# Design review: a nanobody against an ArsC family transcriptional regulator

## The starting design and how it sits

The target is a bacterial ArsC family transcriptional regulator, and the sequence used may be only one domain of it. The binder is a nanobody of 124 residues. Both chains are numbered sequentially from their first residue, so nanobody positions do not follow an antibody numbering scheme.

Target sequence: MDDNEFSYELRLIHKDNPKANEVREWMKKSGLDLKRFFNTNGKVFKELNLKVRWASLSEEELLSLLESDGMLHKRPVLVGDDFVLTGFKLAEWESKLKG

Starting nanobody: QVQLQESGGGLVQAGGSLRLSCAASEHIRNLIEVGWFRQAPGKEREFVAAIFLPSGNTYYADSVKGRFTISRDNAKRTQYLQMSSLKPEDTAVYYCAAIARRLPDDPRYNNRYWGQGTQVTVSS

Every structure and binding effect described here is a computed prediction, and nothing was measured. Whether any of these designs really binds is unknown.

In the model, the nanobody covered a patch of the target that mixes greasy and charged residues. Phe52 in CDR2 packed against the target's Leu57, Glu61 and Leu65, while Ile99 in CDR3 packed against its Leu48 and Leu65. Ile32 in CDR1 lay on Ser64 and Leu65 of the target. Around these contacts ran polar ones. The binder's Glu33 paired with the target's Arg53, Arg101 with Glu67, and Arg112 with Glu47 and Asp69. Ser55, Asn57 and Tyr59 in CDR2 all hydrogen-bonded to the target's Glu61. Framework residues Phe37 and Phe47 added packing on Leu48, Asn49 and Arg53.

This design was the first reference. Each mutant below was compared with the reference of its moment.

## Asn111Lys

Asn111 sits in CDR3, where its side chain hydrogen-bonded to the backbone of the target's Ser68. This swap put a long, positively charged side chain there. The mutant ranked worse, and the starting design stayed the reference. Lys111 only grazed Ser68, so the likely cost was a hydrogen bond lost with nothing in its place.

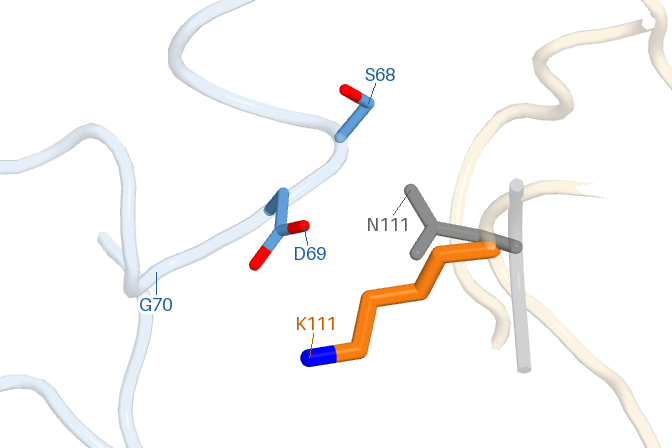
Close-up of Asn111Lys, with the old side chain in gray, the new one in orange and the target's Ser68, Asp69 and Gly70 in blue. In every panel, a dashed line is a polar contact in that particular model; a bond that most other predictions lack is treated as absent in the text.

## Asn111Ser

The same CDR3 position, with the same starting hydrogen bond to Ser68, received a small polar side chain instead. This mutant ranked better and became the reference. Ser111 hydrogen-bonded to the target's Asp69 and packed against it. Nearby, the binder's Ile32 gained contact with Ser68 and Arg112 with Leu48. A compact hydroxyl probably suits this polar edge of the target.

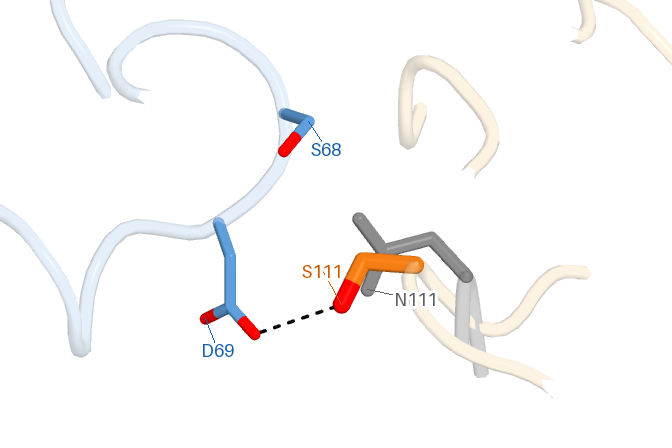
Close-up of Asn111Ser beside the target's Ser68 and Asp69.

## Tyr59Asn, Ala100Ser and Arg112Tyr

Tyr59, in CDR2, packed on the target's Ser56, Leu57 and Glu61 and hydrogen-bonded to Glu61. In CDR3, Ala100 scarcely met Ser68, while Arg112 packed on Val44 and Leu48 and formed salt bridges with Glu47 and Asp69. All three were swapped together, and the model made the mutant less likely to bind. The reference was kept.

Asn59 had only glancing contacts left, and Ser100 changed little. Tyr112 kept Val44 and a hydrogen bond to Glu47 but lost Leu48 and Asp69. An uncharged tyrosine cannot form arginine's salt bridges, which may have contributed, though the three effects cannot be separated.

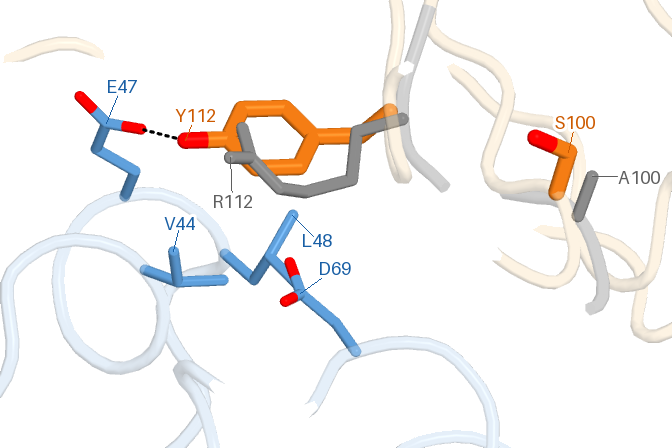
Close-up of Arg112Tyr and Ala100Ser, with the target's Val44, Glu47, Leu48 and Asp69.

## Glu33Arg, Phe52Ser and Tyr59Arg

This mutant changed Glu33 in CDR1, which paired with the target's Arg53, along with two CDR2 residues: Phe52, packed on Leu57, Glu61 and Leu65, and Tyr59, in contact with Ser56, Leu57 and Glu61. It ranked far worse, so the reference did not change. The model gave no dependable placement, and no new contacts can be read from it. Arg33 would bring positive charge towards the target's positive Arg53, a plausible problem, but the swaps were not tested apart here.

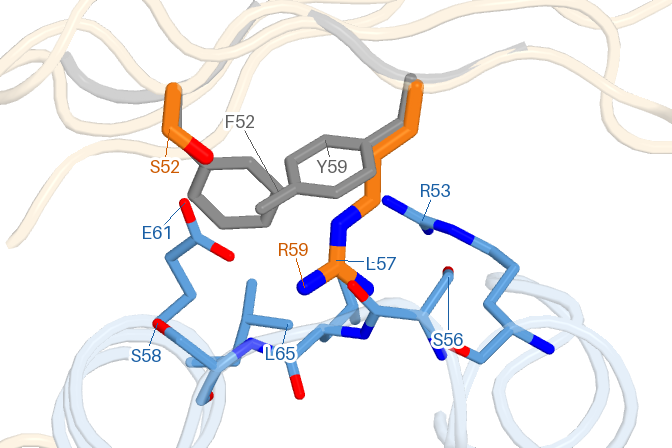
Close-up of Tyr59Arg and Phe52Ser, laid onto the earlier design's pose, with the target's Arg53, Ser56, Leu57, Ser58, Glu61 and Leu65.

## Phe52Arg

Here the CDR2 phenylalanine, which packed on the target's Leu57, Glu61 and Leu65, was replaced alone by arginine. Binding was predicted to weaken greatly, and the reference stood. Arg52 kept only its packing on Glu61, and the binder's Asn57 lost its hydrogen bond to that same residue. A charged side chain is probably a poor substitute for an aromatic ring beside two leucines.

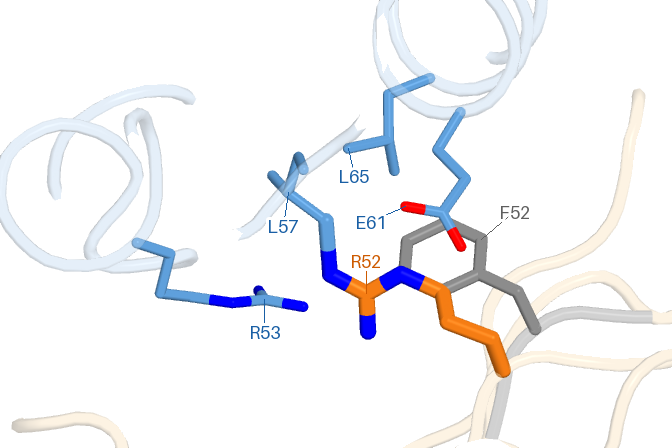
Close-up of Phe52Arg, with the target's Arg53, Leu57, Glu61 and Leu65.

## Tyr59Phe

This swap removed only the hydroxyl of Tyr59, the CDR2 residue that packed on the target's Ser56, Leu57 and Glu61 and hydrogen-bonded to Glu61. The mutant ranked worse and was not carried forward. Phe59 still packed on Ser56 and Leu57 but no longer touched Glu61. A new salt bridge between the binder's Arg45 and the target's Glu47 did not make up the difference. Losing the polar link to Glu61 is the likely reason.

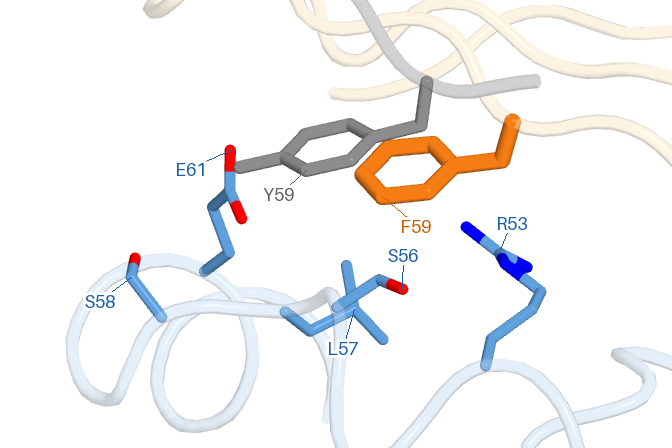
Close-up of Tyr59Phe, with the target's Arg53, Ser56, Leu57, Ser58 and Glu61.

## Ala100Leu

Ala100 in CDR3 had only a marginal contact with the target's Ser68. Enlarging it to leucine left the ranking about level, and the reference was retained. Leu100 touched Ser68 just as lightly, although neighbouring Arg101 now packed on the target's Glu67. With so little contact at position 100 before or after, a small effect is unsurprising.

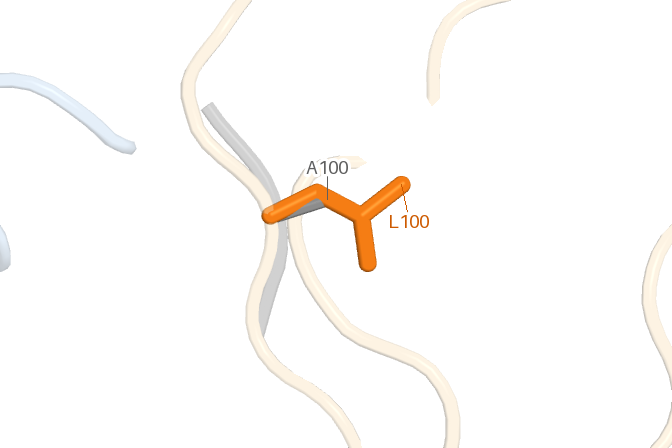
Close-up of Ala100Leu, where no target residue is close enough to be drawn.

## Tyr59Met, Arg101Glu and Ser111Asp

Three swaps were combined: Tyr59 in CDR2, with its packing and hydrogen bond at the target's Glu61; Arg101 in CDR3, by now only brushing Glu67 and Ser68; and Ser111 in CDR3, bonded to Asp69. The mutant ranked far worse, leaving the reference in place. Its pose was too uncertain to yield contacts. Two of the swaps brought negative charge near the target's own acidic residues, so repulsion is a reasonable suspicion, but no single swap can be blamed.

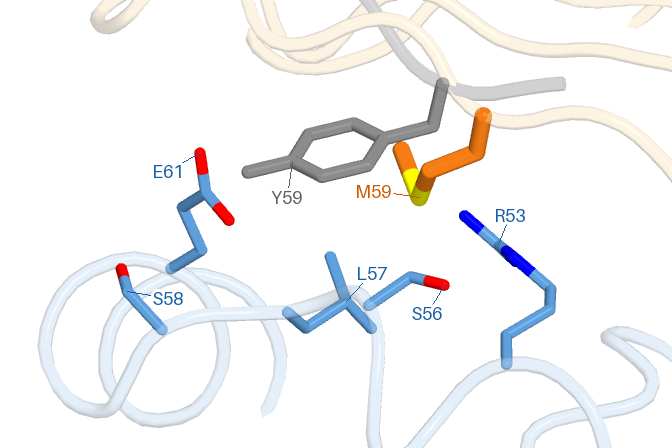
Close-up of Tyr59Met, with the target's Arg53, Ser56, Leu57, Ser58 and Glu61.

## Tyr59Arg

Arginine now replaced Tyr59 on its own, at the CDR2 spot touching the target's Ser56, Leu57 and Glu61. By the model, the mutant was about as likely to bind as the reference, which remained unchanged. Arg59 packed on Leu57 and formed a salt bridge with Glu61, giving up Ser56. The new charge pairing probably offset the lost aromatic contact.

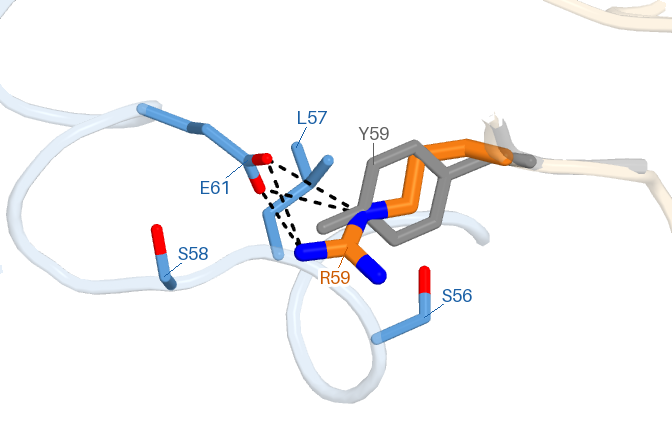
Close-up of Tyr59Arg, with the target's Ser56, Leu57, Ser58 and Glu61.

## Phe52Val

Valine took the place of Phe52, the CDR2 residue resting on the target's Leu57, Glu61 and Leu65. The mutant ranked far worse, and the reference held. Val52 reached only Glu61. Elsewhere the binder's Ile32 picked up Leu65 and Arg101 packed on Glu67, without rescuing the prediction. Valine is greasy but small, so the missing size is the likely fault.

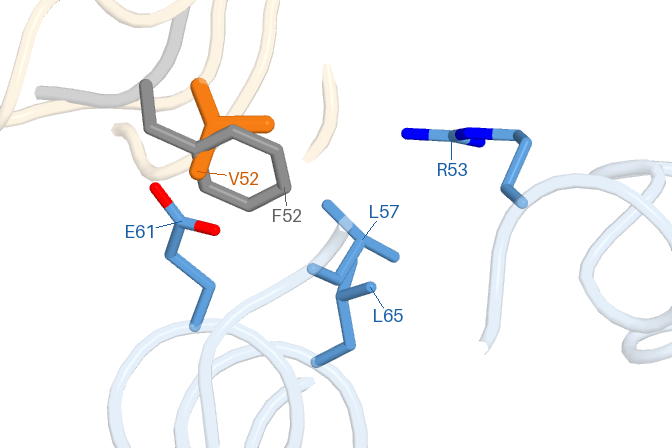
Close-up of Phe52Val, with the target's Arg53, Leu57, Glu61 and Leu65.

## Ile99Leu

Ile99, in CDR3, packed on the target's Leu48 and Leu65. Its swap to leucine kept the size and greasy character but changed the branching. Binding was predicted to weaken, and the reference was kept. Leu99 made only slight contact with Leu65, and the binder's Arg112 also lost Leu48. Side-chain shape seems to matter here, not just greasiness.

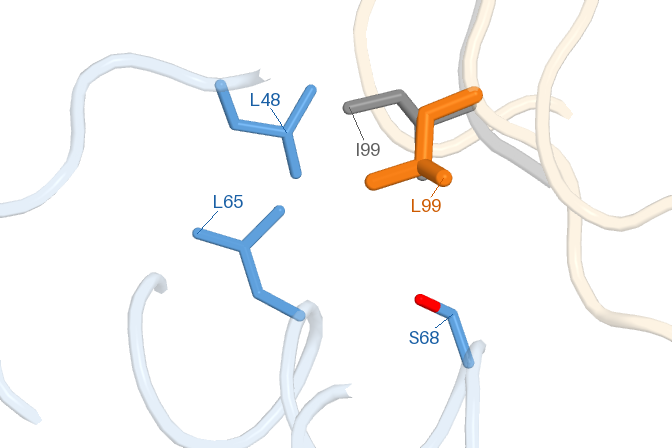
Close-up of Ile99Leu, with the target's Leu48, Leu65 and Ser68.

## Tyr59His

The next swap at Tyr59 exchanged its phenol for histidine's smaller, polar ring, at the CDR2 site facing the target's Ser56, Leu57 and Glu61. This mutant ranked better and became the new reference. His59 kept the packing on Leu57 and Glu61 and the hydrogen bond to Glu61, while its packing on Ser56 disappeared. The contacts show what was preserved but do not explain the gain.

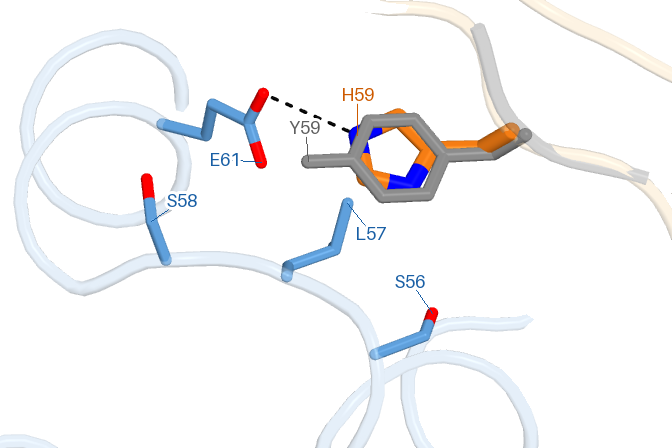
Close-up of Tyr59His, with the target's Ser56, Leu57, Ser58 and Glu61.

## Phe52Tyr, Ile99Met and Asp105Lys

This mutant altered Phe52, on the target's Leu57, Glu61 and Leu65; Ile99, on Leu48 and Leu65; and Asp105, a CDR3 residue with no steady target contact. It ranked worse, so the His59 design remained the reference. Tyr52 shifted to Glu60, Glu61 and Ser64, with a hydrogen bond to Ser64, and left both leucines. Met99 kept its contacts, Lys105 made none, and the binder's Ile32 lost Ser68. The more polar ring's departure from the leucines may have hurt, but the swaps came together.

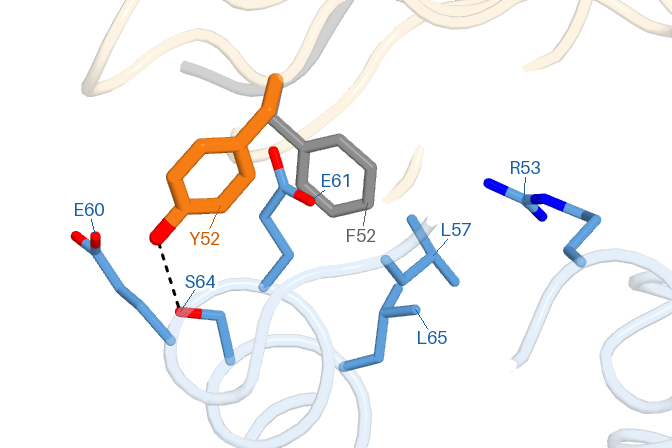
Close-up of Phe52Tyr, with the target's Arg53, Leu57, Glu60, Glu61, Ser64 and Leu65.

## Ser111Lys

Ser111 in CDR3 hydrogen-bonded to the target's Asp69 and packed on it. Lysine replaced it in this single swap, and the mutant was less likely to bind, by the model. The reference did not move. Lys111 held no steady contact with the target, so its opposite charge to Asp69 evidently did not secure a pairing in the model.

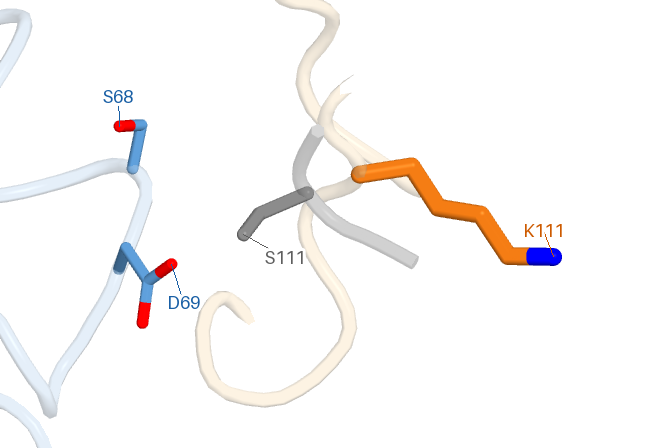
Close-up of Ser111Lys, with the target's Ser68 and Asp69.

## Ile32Val, His59Tyr and Ser111Asn

Ile32 in CDR1, lying on the target's Ser64 and Ser68, was trimmed to valine. In the same mutant, His59 and Ser111 returned to the starting tyrosine and asparagine, giving up histidine's contacts with Leu57 and Glu61 and serine's with Asp69. The combination ranked worse and was set aside. Val32 packed on Ser64 and Leu65, Tyr59 regained Ser56 while keeping Glu61, and Asn111 hydrogen-bonded to the backbone of Ser68 and packed on Asp69. These contacts look respectable and do not account for the drop.

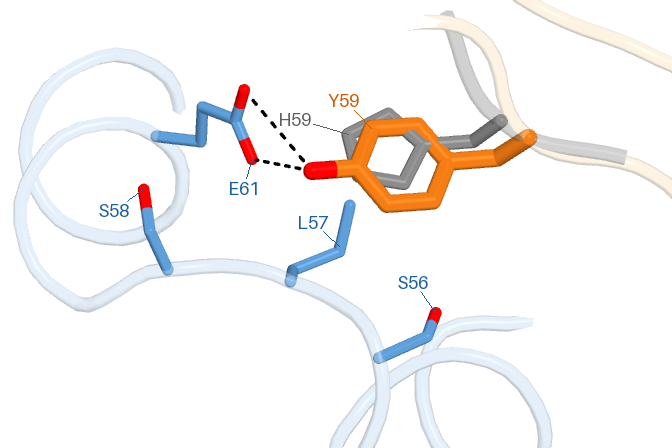
Close-up of His59Tyr, with the target's Ser56, Leu57, Ser58 and Glu61.

## His59Tyr, Pro107Thr and Ser111Asn

The same two reversions, at positions touching the target's Leu57 and Glu61 and its Asp69, were joined by a swap at Pro107, a CDR3 residue away from the target. Again the mutant ranked worse, and the reference survived. Tyr59 recovered its earlier contacts, Thr107 made none, and Asn111 merely skimmed Ser68. The binder's Ser55 gained a hydrogen bond to Glu61 and Tyr109 packed on His14, while Ile32 lost Ser68. The weakened contact at position 111 may have contributed, though its share is unknown.

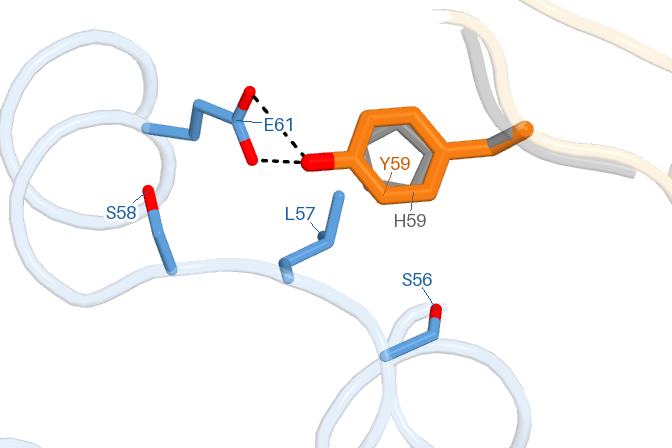
Close-up of His59Tyr in the mutant with Pro107Thr and Ser111Asn, showing the target's Ser56, Leu57, Ser58 and Glu61.

## Ile32Leu, Ala50Ser and Ala100Leu

Ile32 packed on the target's Ser64 and Ser68. Ala50, in CDR2, lightly touched Arg53, and Ala100 lightly touched Ser68. With all three swapped, the mutant was predicted to strengthen binding and became the reference. Leu32 packed on Ser64 and Leu65, while Ser50 and Leu100 stayed marginal. Arg102 packed on Glu67 but came near the like-charged Lys19, and Arg101 lost its salt bridge with Glu67. Leucine against leucine is a plausible help, but the credit belongs to the set.

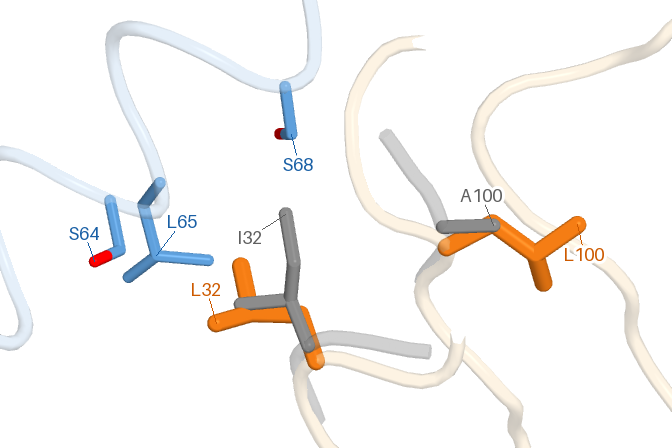
Close-up of Ile32Leu and Ala100Leu, with the target's Ser64, Leu65 and Ser68.

## Arg101Ala, Tyr109Arg and Ser111Lys

These CDR3 swaps replaced Arg101, now only brushing the target's Ser64; Tyr109, without steady contact; and Ser111, bonded to Asp69. The mutant came out about level, so the reference was unchanged. Ala101 just touched Ser68, Arg109 met nothing steadily, and Lys111 packed on Asp69 without the hydrogen bond. The binder's Ile99 also lost Leu65. The contacts do not show what balanced these losses.

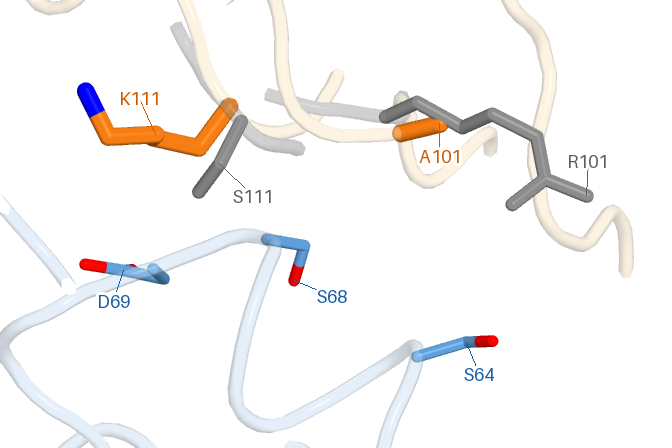
Close-up of Ser111Lys and Arg101Ala, with the target's Ser64, Ser68 and Asp69.

## The overall best design

The best design overall was the mutant carrying Ile32Leu, Ala50Ser, Tyr59His, Ala100Leu and Asn111Ser relative to the start. It ranked far better than the starting design, and its predicted interface was confident.

Final nanobody: QVQLQESGGGLVQAGGSLRLSCAASEHIRNLLEVGWFRQAPGKEREFVASIFLPSGNTHYADSVKGRFTISRDNAKRTQYLQMSSLKPEDTAVYYCAAILRRLPDDPRYNSRYWGQGTQVTVSS

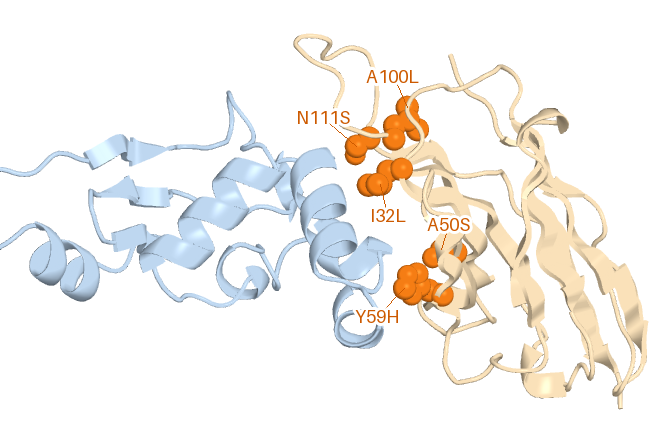
The whole final complex, with the target in pale blue, the binder in pale orange and the side chains at positions 32, 50, 59, 100 and 111, which differ from the start, as orange spheres.

## What this target wants from a binder

The predictions favor a large, greasy aromatic ring at position 52, against the target's Leu57 and Leu65. Arginine and valine each ranked far worse alone, and serine and tyrosine appeared only in combinations that lost ground. Isoleucine is favored at 99, against Leu48 and Leu65; leucine alone did worse, while methionine was never isolated. Leucine at 32 belongs to the best design, but its own share is unproven.

Position 59 needs a polar partner for the target's Glu61. Histidine ranked best, arginine matched tyrosine, and phenylalanine, which lacks that polar group, fell behind. At 111, next to Ser68 and Asp69, small, polar serine is favored. Lysine lost as a single swap both times, though one combination containing it held level.

The modelled salt bridges from Glu33 to the target's Arg53, and from Arg112 to its Glu47 and Asp69, look worth keeping. The evidence is indirect, since both positions changed only alongside others. Added negative charge near the target's acidic residues also looks risky, again from a combined mutant. Position 100 appears tolerant, having little contact with the target.